Mutating a nanobody against ribosomal protein bL21

The target was bL21, a protein of the large subunit of the bacterial ribosome. Its binding site consisted of beta strands and adjoining loops.

Target sequence: MFAIVKTGGKQYRVEPGLKLRVEKLAAEPGSQVELPVLLLGGEGTRVGTPFVEGAKVVAEVLAHGRGKKITISKFKAKVQYRRKKGHRQPYTEILIKEIQG

Starting nanobody: QVQLVESGGGLVQAGGSLRLSCAASGYTGSIFAMGWFRQAPGKEREGVAAMKMSTGYTLYADSVKGRFTISRDKGKNTVYLQMDSLKPEDTATYYCAAFVDQPGYELDTQWGQGTQVTVSS

Structure prediction before any mutation:
Amino acid sequence: MFAIVKTGGKQYRVEPGLKLRVEKLAAEPGSQVELPVLLLGGEGTRVGTPFVEGAKVVAEVLAHGRGKKITISKFKAKVQYRRKKGHRQPYTEILIKEIQG
Amino acid sequence: QVQLVESGGGLVQAGGSLRLSCAASGYTGSIFAMGWFRQAPGKEREGVAAMKMSTGYTLYADSVKGRFTISRDKGKNTVYLQMDSLKPEDTATYYCAAFVDQPGYELDTQWGQGTQVTVSS
Repeated sequence: MFAIVKTGGKQYRVEPGLKLRVEKLAAEPGSQVELPVLLLGGEGTRVGTPFVEGAKVVAEVLAHGRGKKITISKFKAKVQYRRKKGHRQPYTEILIKEIQG
Repeated sequence: QVQLVESGGGLVQAGGSLRLSCAASGYTGSIFAMGWFRQAPGKEREGVAAMKMSTGYTLYADSVKGRFTISRDKGKNTVYLQMDSLKPEDTATYYCAAFVDQPGYELDTQWGQGTQVTVSS
């Protein structure tokens, strides 16, 4: 069974037990969130009505973080460009608990 | 970037049939799934039918099972929706969607422009 969910302006394919990083959510670690579902699917299995508006994915918020810092000055050290300029994308790591149809 | 071209909509009397088509082009990498969604005036967009492109496995909304059939051309990313026994409640704008794989379990979802299906009583 899988779902396509929408959060943070992006869409993800998910299944129960999956850990993934999504755009940062406001919820605190340890809490549960419900993600809206665009598509429910599974080979030979149906849970509720696929394509049902209002189907939900329940996920647990594990942690918040930021992506790897991108250091743009590595090549520029020879030309005395020493200021490191980091760009790190905020994210939330979630664990998919349940797909409700 | 994937482009989707829909065709086949129109006006039909209840009990009639229509066949929609959607051709995907400009894609790189894999398309995870393609499908059809619809939106009637004043309602939320809802799923109608979809196909997982790696296996050809099909999914249908309960409201269209036994009346609608999603299919594809073998070896192509063109999908069809055969709509039989049409009812006035099937009246909607029908959108093709392609869900294109991206890193990190992300999907890049592309939508067609929509084609109108109107079923008169």

Residues were numbered sequentially along each chain, without an antibody numbering scheme. All structures and changes in binding were computed, and none was confirmed by measurement. The starting nanobody served as the first lead.

For F32D/A50M, in the first round, the predicted binding verdict was strongly unfavorable. In CDR1, F32 had rested against target F2, I4 and R13, while A50 in CDR2 had met target L39 and F51. The mutant could not be placed reliably. A charge beside hydrophobic residues or crowding by methionine could have been responsible.

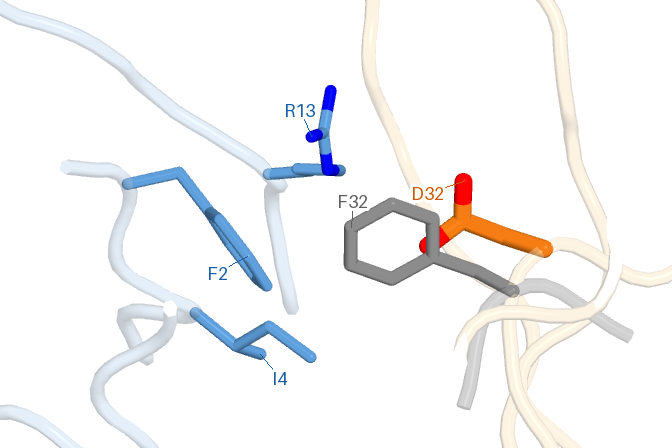
F32D is shown near target F2, I4 and R13, with the old side chain gray, the new one orange and target residues blue. Each close-up shows one of several predicted models, with close polar atoms joined by dashes; the text goes by what most predictions agree on, which may be fewer bonds.

With L107K, binding was expected to be severely compromised. In CDR3, L107 had nestled against target I4, Q11 and R13, sharing a backbone hydrogen bond with Q11. No dependable binding mode emerged, perhaps because lysine's charge was costly to bury.

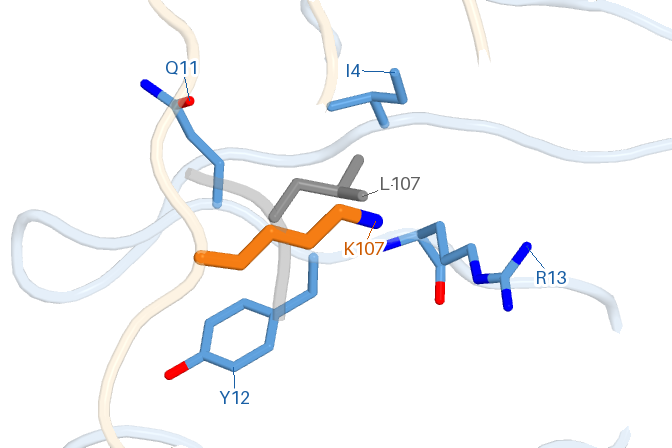
L107K is overlaid on the earlier pose beside target I4, Q11, Y12 and R13.

Next, E106G was examined, and it greatly diminished predicted binding. This CDR3 glutamate had lain against target K10 and Y12, whereas the mutant's placement was uncertain. Glycine removed the side chain and may also have loosened the loop.

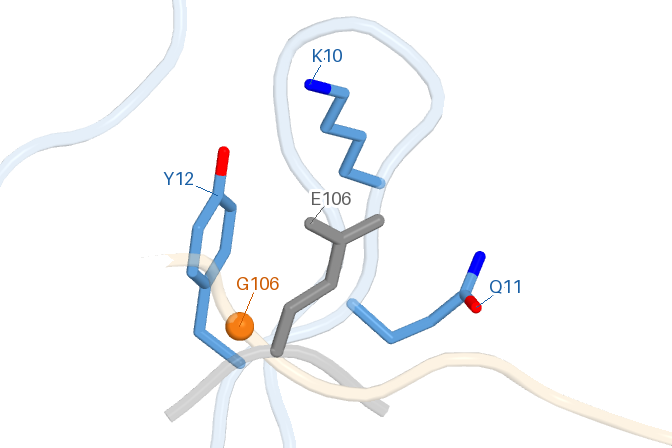
E106G is shown with target K10, Q11 and Y12.

The binder with Y57I/F99H roughly matched the current lead in predicted binding and was not kept. In CDR2, Y57 had touched target G42, but isoleucine found no lasting partner. In CDR3, histidine preserved the contact of F99 with target I4, suggesting that another flat ring could serve there.

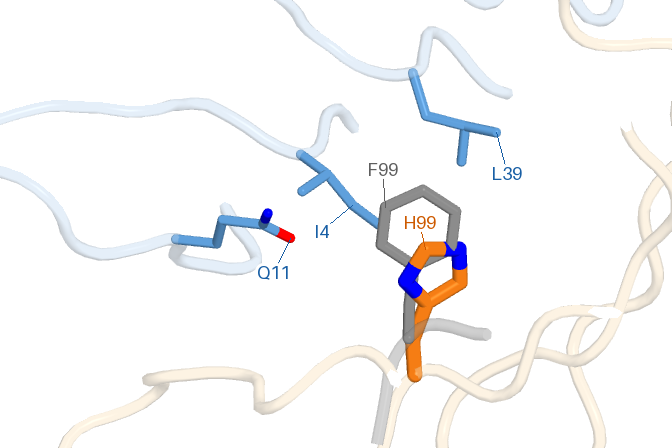
F99H is shown with target I4, Q11 and L39.

For L107M, the computed verdict was unfavorable. Methionine retained leucine's contacts and added target Y12, while binder Y57 gained packing and a hydrogen bond with target T45. These gains did not explain the decline, though the more flexible methionine may have paid more to be held still.

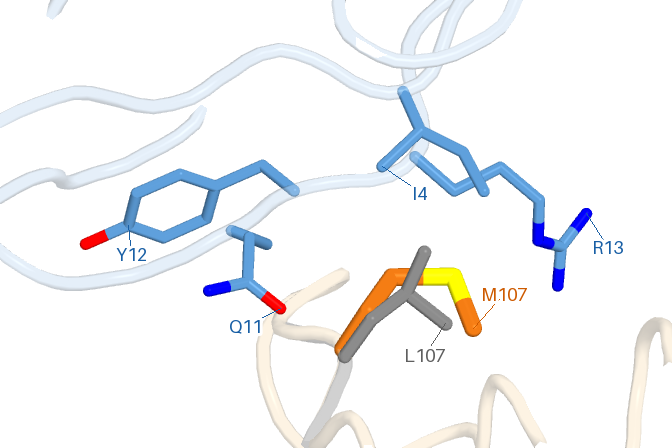
L107M is shown with target I4, Q11, Y12 and R13.

With G29D, binding was expected to stay about the same, and the lead was unchanged. Neither residue at this CDR1 position engaged the target consistently. Elsewhere, binder D101, already salt-bridged to target R13, gained packing against it without evident benefit.

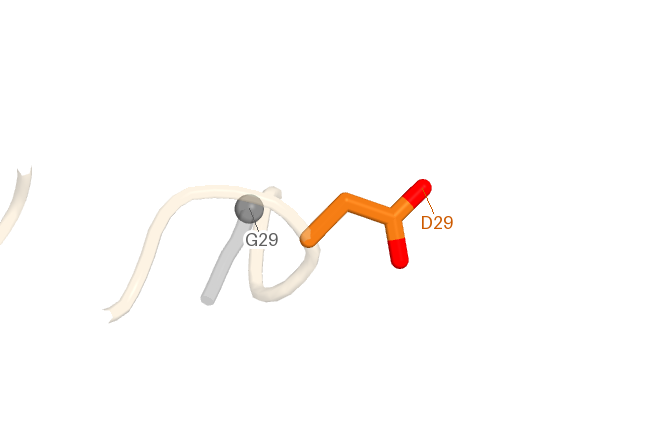
G29D is shown with no target residue close enough to draw.

When F32Q/T109N was examined, modelled binding fell sharply. F32 had covered target F2, I4 and R13, and T109 in CDR3 had hydrogen-bonded to target Q11, but the mutant gave no trustworthy complex. Replacing the aromatic ring with a polar group was a plausible cause, although T109N could have contributed.

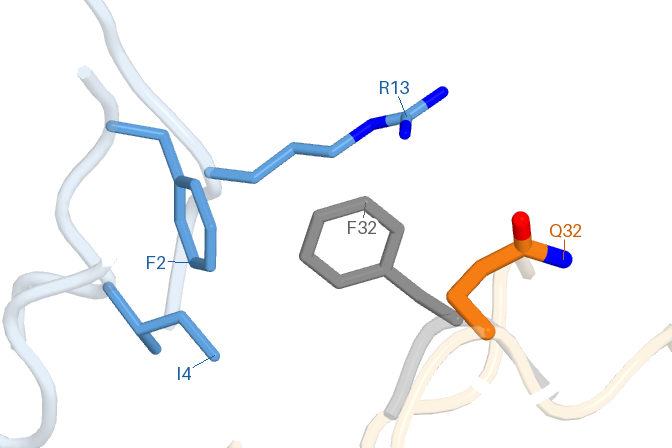
F32Q is overlaid on the earlier pose beside target F2, I4 and R13.

The binder with Y105L underperformed the current lead in predicted binding. In CDR3, Y105 had lain across target L18 and L20, with a backbone hydrogen bond to target R13. Leucine kept that bond and touched R13 and L20 but lost L18, suggesting that it was too small to span both target leucines.

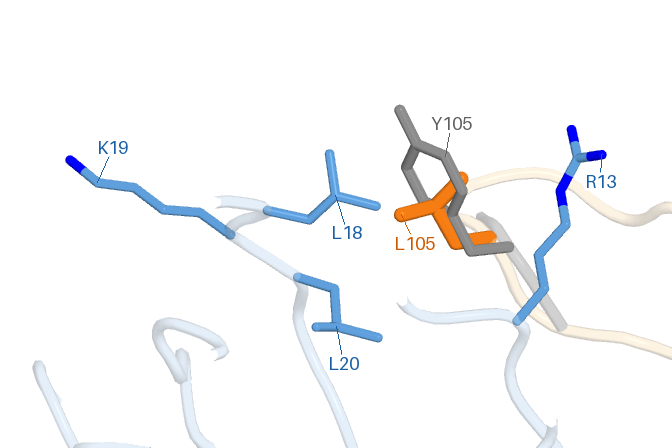
Y105L is shown with target R13, L18, K19 and L20.

For A33V, the predicted verdict was favorable. Alanine at this CDR1 position had made no persistent contact, whereas valine reached target I4. Its two extra methyl groups probably filled space beside that hydrophobic side chain. Binder Y57 also gained a hydrogen bond to the backbone of target T45. The A33V design became the current lead.

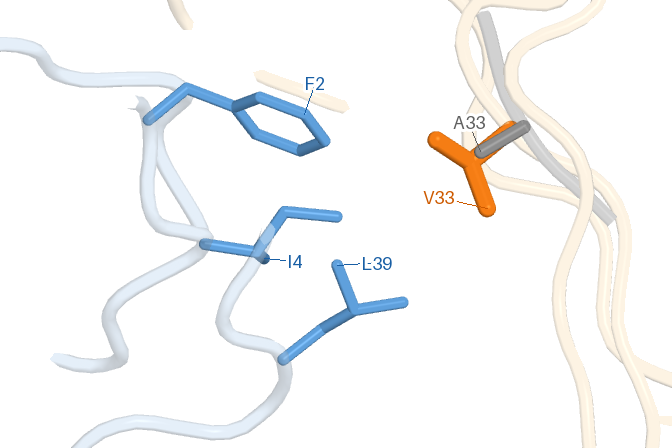
A33V is shown with target F2, I4 and L39.

With L59Y added, binding was expected to be essentially unchanged, so leucine stayed. In this lead, L59 in CDR2 had touched target L39 and G41. Tyrosine met target F2, G41, G42 and P50 and hydrogen-bonded to the G42 backbone. However, it left L39, and binder Y57 lost its bond to target T45, so gains and losses may have cancelled.

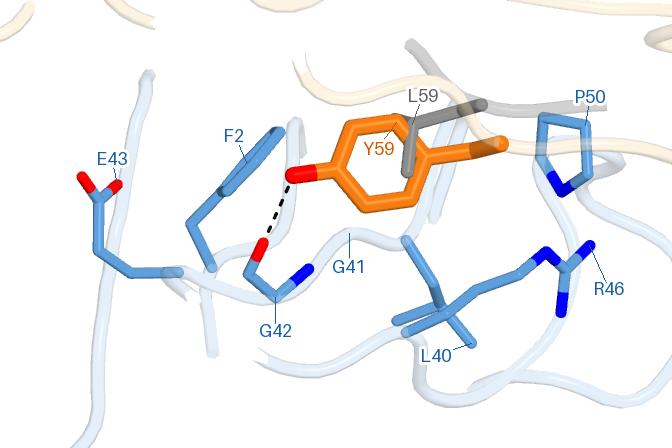
L59Y is shown with target residues including F2, G41, G42 and P50.

The next round examined E106D, which diminished predicted binding. In the current lead, glutamate had contacted target K10 and Y12 and formed a salt bridge with K10. Aspartate kept only Y12. It carried the same charge but was one carbon shorter, so reach appeared to matter.

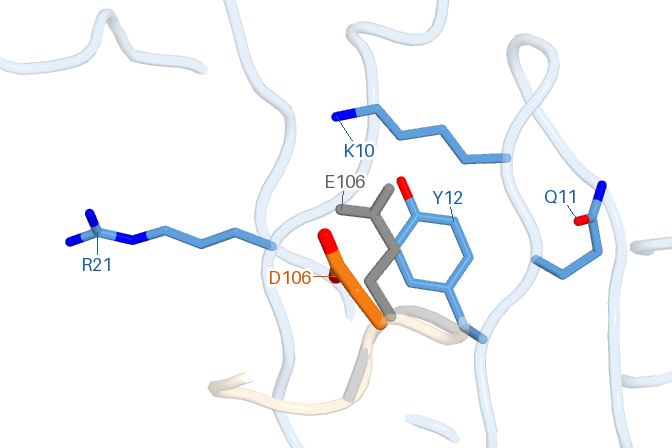
E106D is shown with target K10, Q11, Y12 and R21.

The binder with F32I/L59H fell far below the current lead in computed binding. F32 had met target F2, I4 and R13, and L59 had met target L39 and G41, but no reliable arrangement was found for the mutant. Isoleucine may have been a poor substitute for a flat ring despite being hydrophobic, though the more polar histidine could also have hurt.

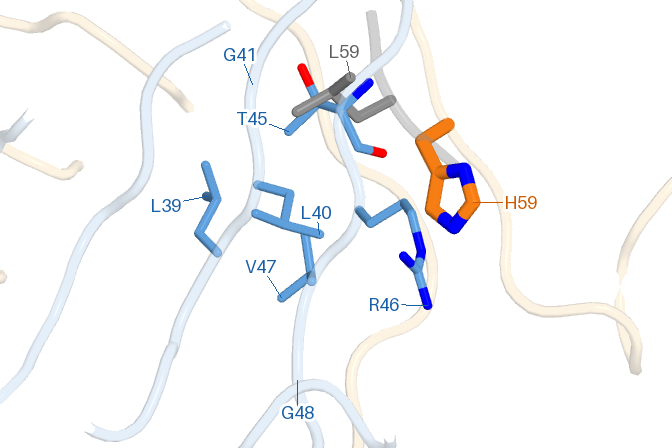
L59H is shown with target residues including L39, L40 and G41.

For F99N, the modelled verdict was unfavorable. Phenylalanine had pressed against target I4, whereas asparagine only grazed target I4 and Q11. A small polar amide probably could not cover the hydrophobic surface as a ring did.

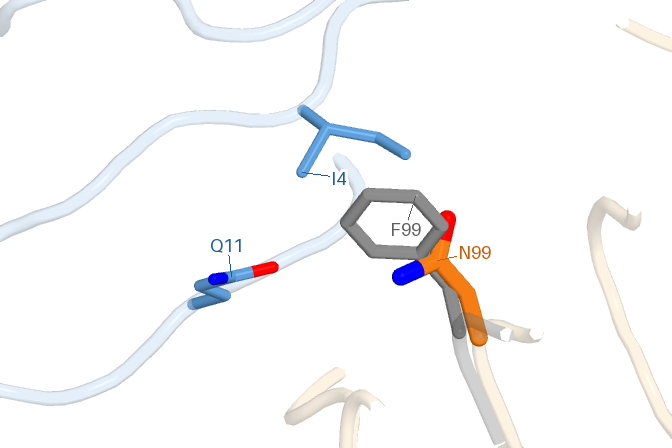
F99N is shown with target I4 and Q11.

With Y105I, binding was expected to be badly compromised. Tyrosine had contacted target R13, L18 and L20. Isoleucine kept both leucines and the backbone bond to R13, but traded packing against R13 for target Y12. That modest shift did not explain so large a loss, although branching close to the backbone might have strained the loop.

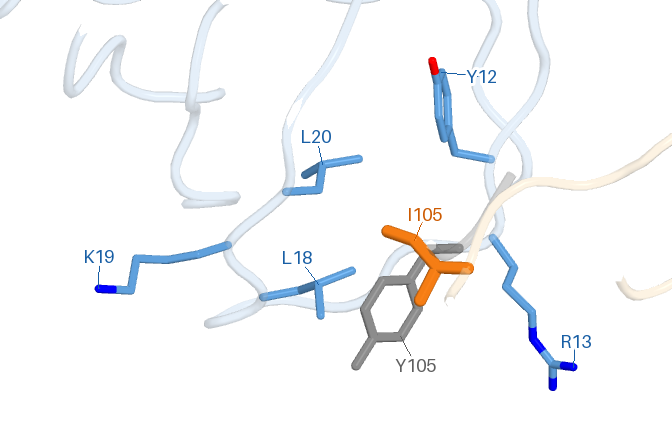
Y105I is shown with target Y12, R13, L18, K19 and L20.

Then F99W/Q102L was examined, and predicted binding was enhanced. Tryptophan maintained the contact with target I4 and added a hydrogen bond to target Q11, which phenylalanine's ring could not provide. Position 102 in CDR3 had no regular partner before or after, and binder Y57 lost its bond to target T45. The contacts pointed toward tryptophan, but neither mutation was tested alone. Both joined A33V in the current lead.

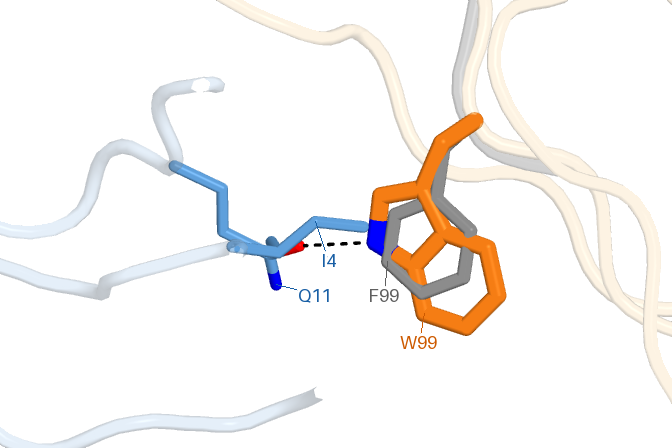
F99W is shown with target I4 and Q11.

The binder with Y105F/T109S was predicted to be about level with the current lead and was not adopted. Phenylalanine preserved all of tyrosine's contacts with target R13, L18 and L20, and serine still hydrogen-bonded to target Q11. The tyrosine hydroxyl and threonine methyl therefore seemed dispensable.

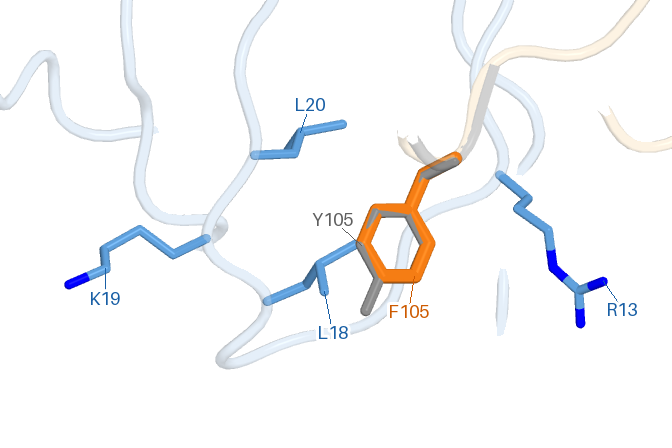
Y105F is shown with target R13, L18, K19 and L20.

For Y57L, the predicted verdict was neutral, and tyrosine stayed. In this lead it had lain along target G41, G42 and E43, hydrogen-bonding to the G42 backbone. Leucine merely brushed target F2 and G42, suggesting that those loop contacts contributed little.

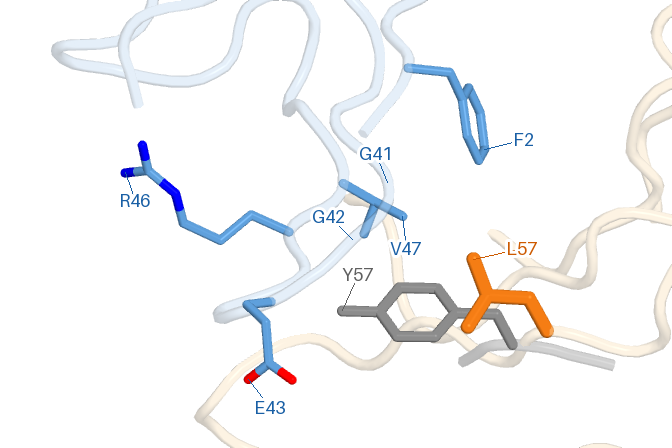
Y57L is shown with target residues including F2, G41, G42 and E43.

With F32Y, binding was expected to be largely unaffected, and the lead stood. Both rings rested against target F2, I4 and R13, so the site apparently accepted the hydroxyl without gaining from it.

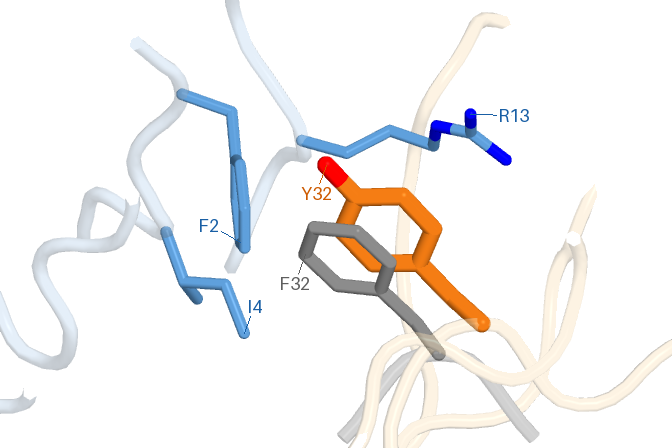
F32Y is shown with target F2, I4 and R13.

The best design overall carried A33V/F99W/Q102L. It was predicted to bind far better than the starting nanobody, with moderate confidence in its modelled interface.

Final sequence: QVQLVESGGGLVQAGGSLRLSCAASGYTGSIFVMGWFRQAPGKEREGVAAMKMSTGYTLYADSVKGRFTISRDKGKNTVYLQMDSLKPEDTATYYCAAWVDLPGYELDTQWGQGTQVTVSS

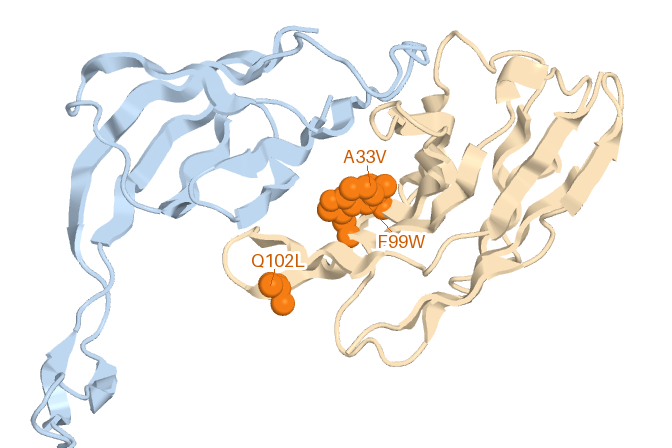
The final complex is shown with the target pale blue, the binder pale orange and the side chains that differ from the start as orange spheres.

Overall, the predictions favored hydrophobic cover around target I4, supplied by an aromatic ring at binder position 32, valine at 33, leucine at 107 and a ring at 99, where tryptophan accompanied by L102 did best. Along the target strand from K10 to R13, they favored a CDR3 that kept its backbone hydrogen bonds at 105 and 107, with an aromatic residue at 105 spanning target L18 and L20, and glutamate at 106. A hydroxyl at binder position 109 preserved the bond to target Q11, while the salt bridge from binder D101 to target R13 went untested.

Binder positions 29, 57 and 59 tolerated some change without predicted gain. The predictions argued against lysine or methionine at 107, a shorter side chain at 106, aliphatic residues at 105 and a small polar residue at 99. They also disfavored every design that lost the ring at 32, although each of those carried a second mutation.